Target, a bacterial YlxP-like protein: MVVGILTVKLGIPGARSLKEKRKVVRSVKDRVKAKFNASIAEVANHDLHQTATLGVSVVSADAPHADSQLQKILSLINETALVSHVSTELLNINER

Starting nanobody (VHH): EVQLVESGGGVVQPGGSLRLSCAASGFSIRNYVLYWYRQAAGIERELIASILLDGSASYVDSVKGRFTISRDNSENTMYLQMNSLRAEDTGLYYCAAIGWRRPPTGDYNPDYWGQGTLVTVSS

Predicted structure:
Amino acid sequence: MVVGILTVKLGIPGARSLKEKRKVVRSVKDRVKAKFNASIAEVANHDLHQTATLGVSVVSADAPHADSQLQKILSLINETALVSHVSTELLNINER
Amino acid sequence: EVQLVESGGGVVQPGGSLRLSCAASGFSIRNYVLYWYRQAAGIERELIASILLDGSASYVDSVKGRFTISRDNSENTMYLQMNSLRAEDTGLYYCAAIGWRRPPTGDYNPDYWGQGTLVTVSS
């Protein structure tokens, strides 16, 4: 099995408070959960109102599918907020 | 040798248009997230637009609706179409690239930067 990991940093330059930021982050999380079988959370920069760091994970039978899912998730996130940094990793877990 | 080379900058009147190009050599842009930054005199370099592997784009509010980022993987080139230019758009425009498969390291700097191309909007 393959575990796909996406770390994305968002810029939210219009957010003037943590409340406005949290609304944007909540919207992103809800959209991702509605379309994908993925885990998503804010993983850093919780006290900053103009930036958010999100972590995403997916599980798949193979690496091409995991990578494709992460690209689609990122495209959805990019519709909602400015993506300023991206990193990905695929972990191949041998079950045998 | 890996390079990003911007071109298309110049002097233009307010309300005018320019198209910037960012040509890559030594690597394929196909697997990179691409960015345009700009830097006005005395100001830190700011991210203004990004484009993903699939061509989906995002912008800061100050350029949204006026600027369009695009990529052509077959020409190994990214573009920035700039319309309705304003005096505040004057600055040095840089392209940058971050590899899609880049492990998290806490380093937010792009893998590659271009040299910059100057855009001057003056009446």

The site comprised a helical face of the target (D67 to N78), the following loop and strand (A81 to E89), and neighboring strands (L6 to K9, and T53). The nanobody set CDR2 against the helix and loop, while CDR3 reached from the helix across the strands.

All structures and effects on binding were computed, not measured. Numbering is sequential along each chain rather than by an antibody scheme, and residues below are the binder's unless assigned to the target. Each candidate was made from the parent, the best design up to that point.

## Candidate 1

S28T, P103G and Y108A were modeled together and appeared to impair binding. No reliable pose emerged. Y108 had rested against target K9 and H85, whereas P103 made little contact and S28 none that persisted, so loss of the aromatic ring was a plausible cause.

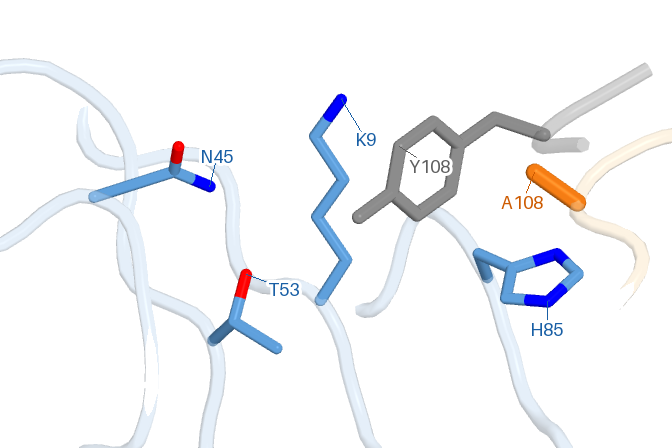
Y108A beside target K9, N45, T53 and H85, with the old side chain gray, the new one orange and target residues blue. These views use one predicted model apiece and draw its polar contacts as dashes; only those that persist from model to model count as bonds in the text.

## Candidate 2

Y35L, S50K and D107M yielded a binder predicted to grip far less firmly than the parent. Its placement was uncertain. Leucine may have lost the contact of Y35 with target S84, or lysine may have crowded target N78, L82 and V83, which S50 had only grazed.

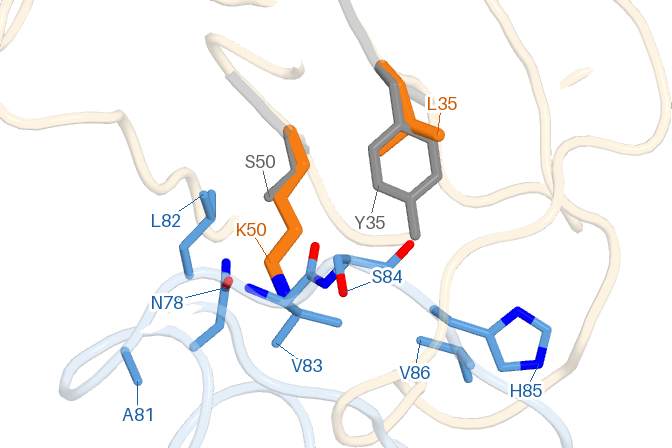
Y35L and S50K overlaid on the parent's pose, near target N78 and L82 to S84.

## Candidate 3

With D54N, the binder was predicted to hold the target about as firmly, and the parent was retained. Asparagine preserved the hydrogen bond to target S75, suggesting that the negative charge was dispensable. Nearby, S56 exchanged a hydrogen bond to target S75 for one to target N78.

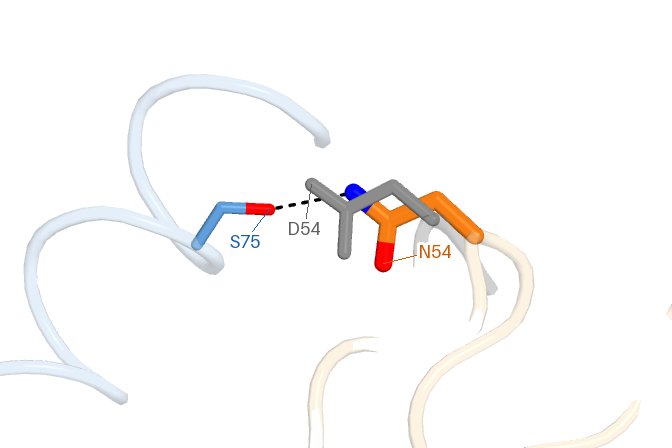
D54N beside target S75.

## Candidate 4

When assessed, the L53N, R101P and R102K variant was computed to bind less strongly than the parent. It could not be placed confidently. R101 had formed a salt bridge with target D67, and the R102 backbone had paired with that of target T88. Proline may have distorted this pairing, although its effect was not isolated.

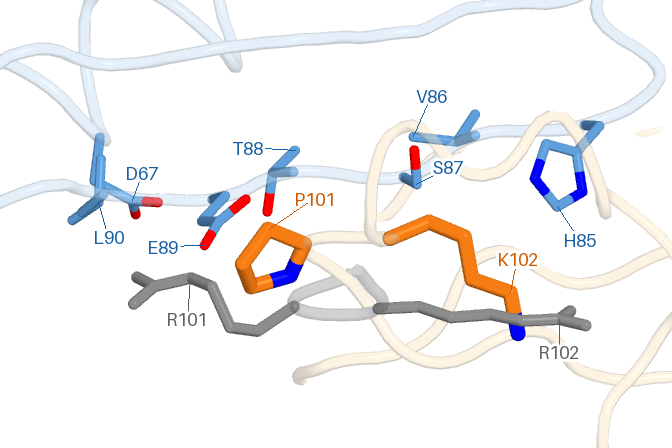
R101P and R102K overlaid on the parent's pose, near target D67, T88 and L90.

## Candidate 5

For S56Y and S58W, predicted affinity worsened sharply. The serines had supplied hydrogen bonds to target S75 and N78. No dependable pose was obtained, but two bulky rings probably fitted poorly so close to the helix.

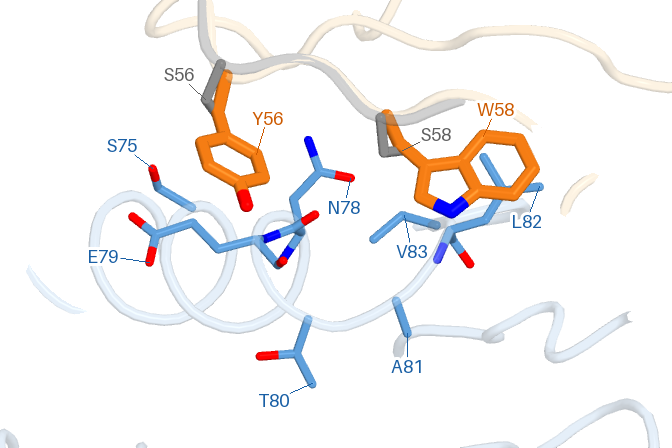
S56Y and S58W overlaid on the parent's pose, near target S75, N78 and L82.

## Candidate 6

Against the parent, R101G and Y108W were predicted to give a better binder, and both were carried forward. The larger ring of W108 kept the contacts with target K9 and H85, reached target T7 and T53, and was accompanied by a backbone hydrogen bond to target H85. G101 gave up the salt bridge but took over from W100 a backbone hydrogen bond to target T88. Either change could have driven the gain.

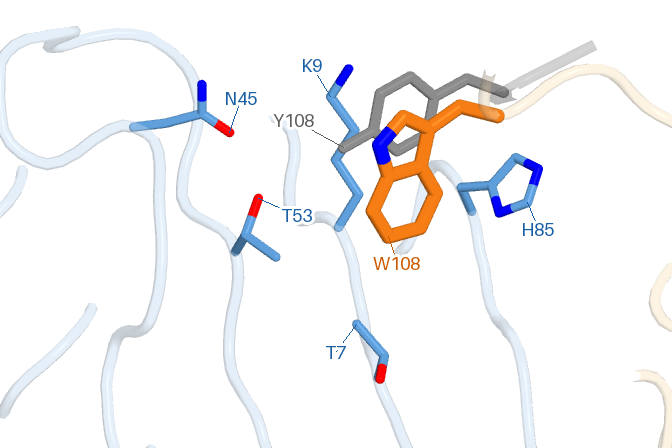
Y108W beside target T7, K9, T53 and H85.

## Candidate 7

Modeled as a pair, P103G and W108A appeared to impair binding severely. No trustworthy pose resulted. Alanine could not plausibly cover the strand surface that lay under W108, and glycine at the lightly contacting position 103 may have loosened CDR3.

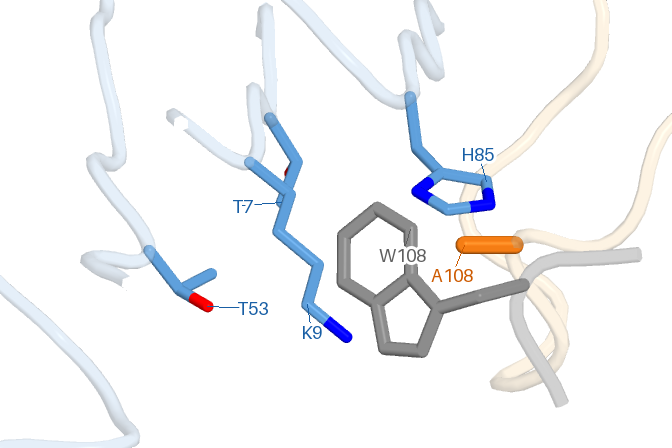
W108A beside target T7, K9, T53 and H85.

## Candidate 8

G101R, P104L and W108Y produced a binder expected to grip less firmly than the parent. L104 extended its contacts beyond target S87 to target I5, T88 and E89. However, Y108 lost target K9 and T53, and R101 met target L90 without regaining its salt bridge. The leucine's extra packing apparently did not offset the two reversions.

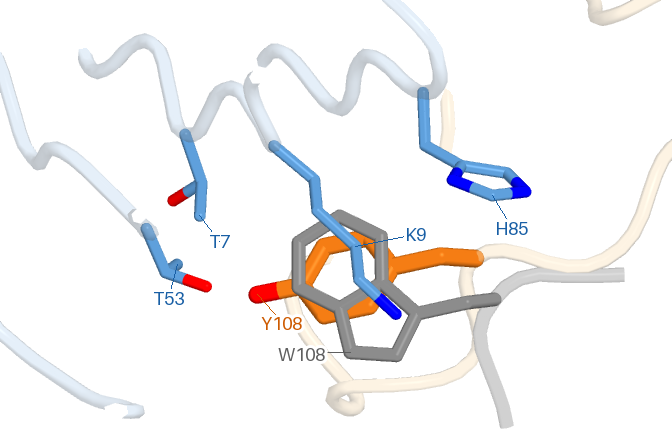
W108Y beside target T7, K9, T53 and H85.

## Candidate 9

With P104Y, G106P and N109G, the modeled binder held the target more firmly and became the parent. Y104 lay against target T7, whereas P104 had met target S87, and W108 gained contacts with target V8 and S87. Positions 106 and 109 made little or no contact before or after, so any contribution from them probably came through loop shape.

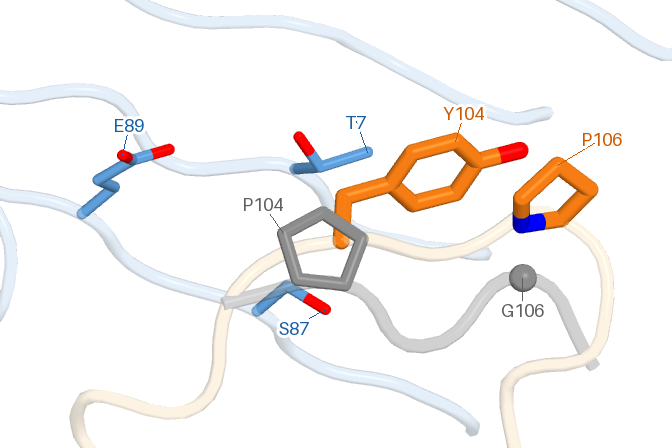
P104Y and G106P with target T7, S87 and E89.

## Candidate 10

The L52K, W100V and P110Q variant was computed to bind far less strongly than the parent. Its pose was unresolved. W100 had nestled among target L6, L70, Q71, L74, V86 and T88 while hydrogen-bonding to target D67; valine lacks both that reach and the side-chain donor. Lysine may also have suited target L74 poorly compared with the nonpolar L52.

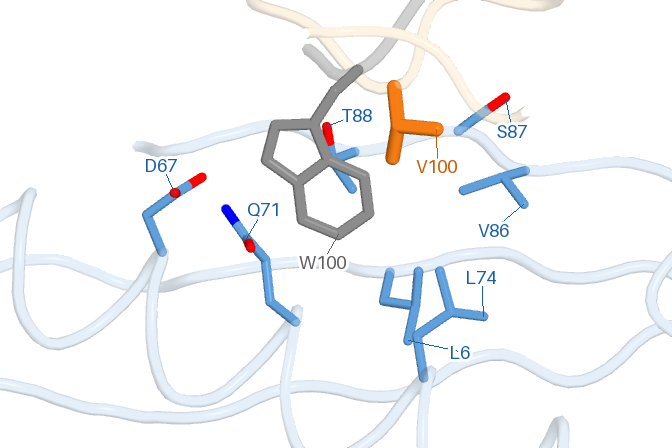
W100V overlaid on the parent's pose, near target L6, D67, L74 and V86.

## Candidate 11

For G101P alone, predicted affinity fell steeply. The backbone hydrogen bond to target T88 gave way to a marginal contact. Proline has no amide hydrogen and restricts backbone angles, either of which could have hindered pairing with the strand.

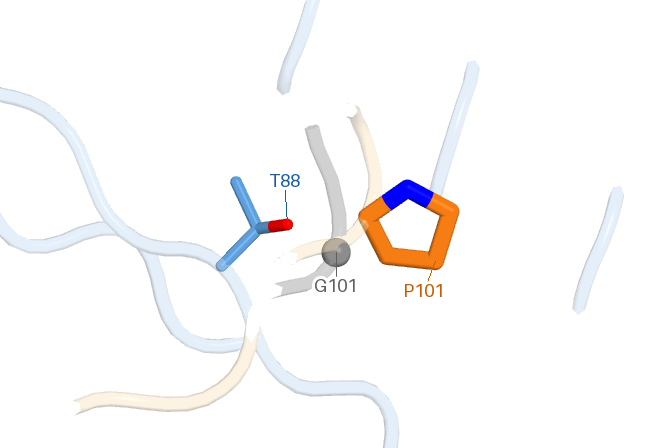
G101P beside target T88.

## Candidate 12

Relative to the parent, L52G and W108Y were predicted to leave a much poorer binder. L52 had covered target L74, S75 and N78, but glycine merely brushed the last. Y108 retained only a faint contact with target H85, and Y35 lost its hydrogen bond to the backbone of target S84. Packing thus receded on both helix and strands.

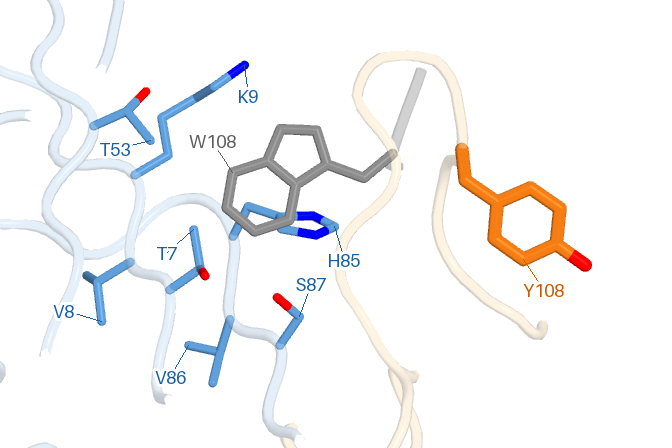
W108Y beside target T7 to K9 and H85 to S87.

## Candidate 13

L53Y was modeled alone and appeared to impair binding greatly. Leucine had scarcely reached target Q71, whereas tyrosine both packed against it and formed a hydrogen bond. CDR3 also gained contacts, so the interface did not explain the decline.

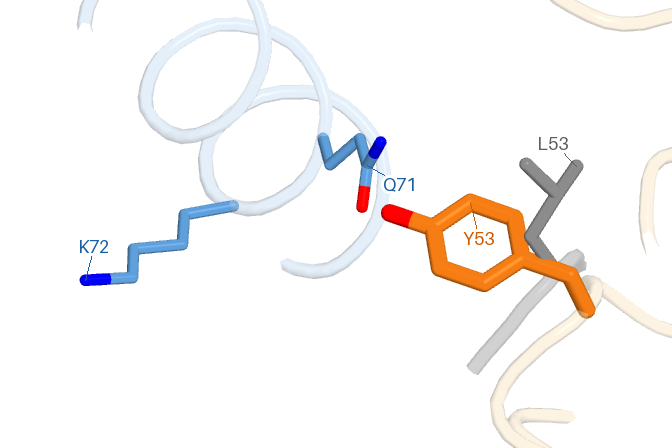
L53Y beside target Q71 and K72.

## Candidate 14

W108L gave a binder predicted to grip far less firmly than the parent. Tryptophan had spanned target T7 to K9 and H85 to S87, but leucine engaged only target H85. This isolated change suggested that the strand surface needed a broad, flat ring, and that hydrophobicity alone was insufficient.

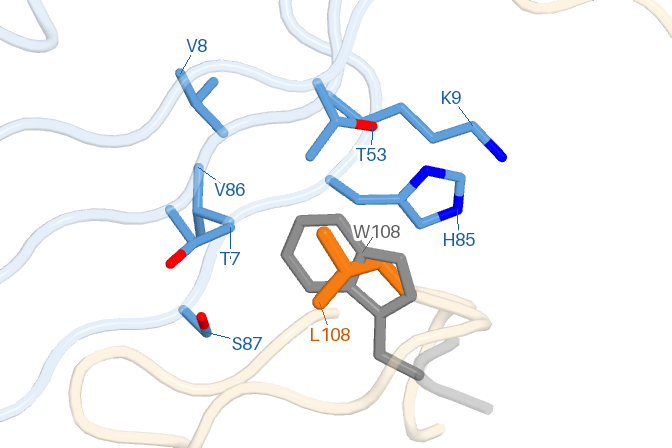
W108L beside target T7 to K9 and H85 to S87.

## Candidate 15

With S50R, G101D and R102S, the binder was expected to hold the target much less firmly. No convincing pose was found. Arginine, like lysine earlier, may have been too long for position 50. Aspartate may have disturbed the backbone bonding to target T88 or been repelled by target D67.

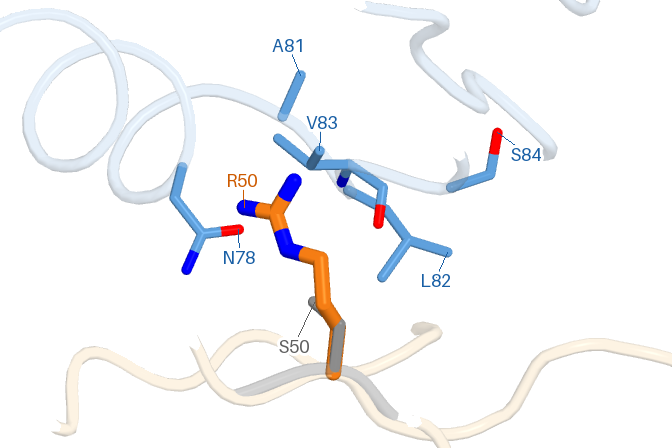
S50R overlaid on the parent's pose, near target N78, L82 and V83.

## Candidate 16

On assessment, the G99S variant was predicted to bind more strongly than the parent, and the change was kept. Neither residue contacted the target consistently. Elsewhere, S58 gained a hydrogen bond to the backbone of target N78, and I98 lost contact with target H85. Serine may have steadied the backbone beside W100, but the contacts offered no direct explanation.

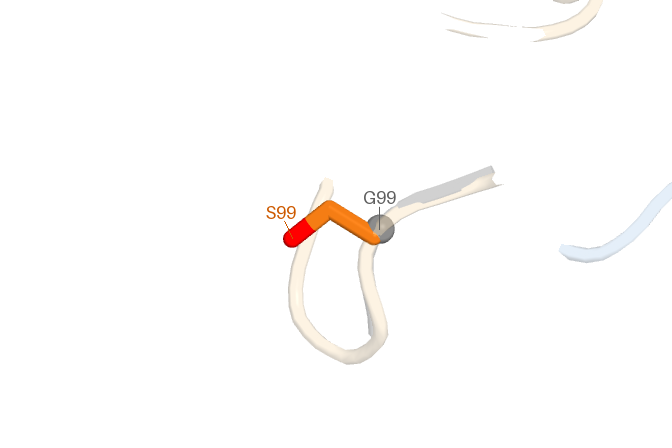
G99S, with no target residue close enough to be drawn.

## Final design

Candidate 16 was the best overall: EVQLVESGGGVVQPGGSLRLSCAASGFSIRNYVLYWYRQAAGIERELIASILLDGSASYVDSVKGRFTISRDNSENTMYLQMNSLRAEDTGLYYCAAISWGRPYTPDWGPDYWGQGTLVTVSS

It carried G99S, R101G, P104Y, G106P, Y108W and N109G, all in CDR3. It was predicted to bind far better than the starting nanobody, with moderate confidence in the modeled interface.

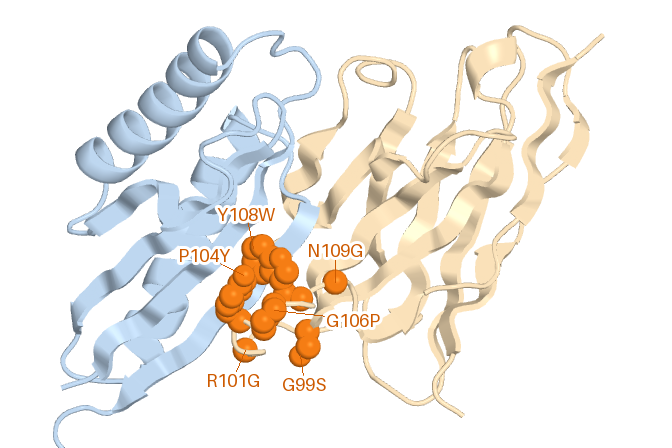
The final complex, with the target pale blue, the binder pale orange and side chains differing from the start as orange spheres.

## What the target favored

The predictions favored two large aromatic anchors: W100 between the target's helix and strand, and W108 across its strands. Support was firmer for W108, since W100 was never changed alone. Between them, G101 and R102 made backbone hydrogen bonds to target T88. Serine was preferred to glycine at 99, and Y104, against target T7, was favored jointly with P106 and G109.

Along the target's helix and loop, the favored designs kept packing from Y35, L47 and L52, small polar side chains at 50, 56 and 58, and aspartate or asparagine at 54 to bond with target S75.

The predictions argued against proline at 101, a smaller side chain at 108 and tyrosine at 53. Less directly, combined changes argued against long cationic residues at 50, bulky rings at 56 and 58, and giving up the nonpolar bulk of L52 or W100.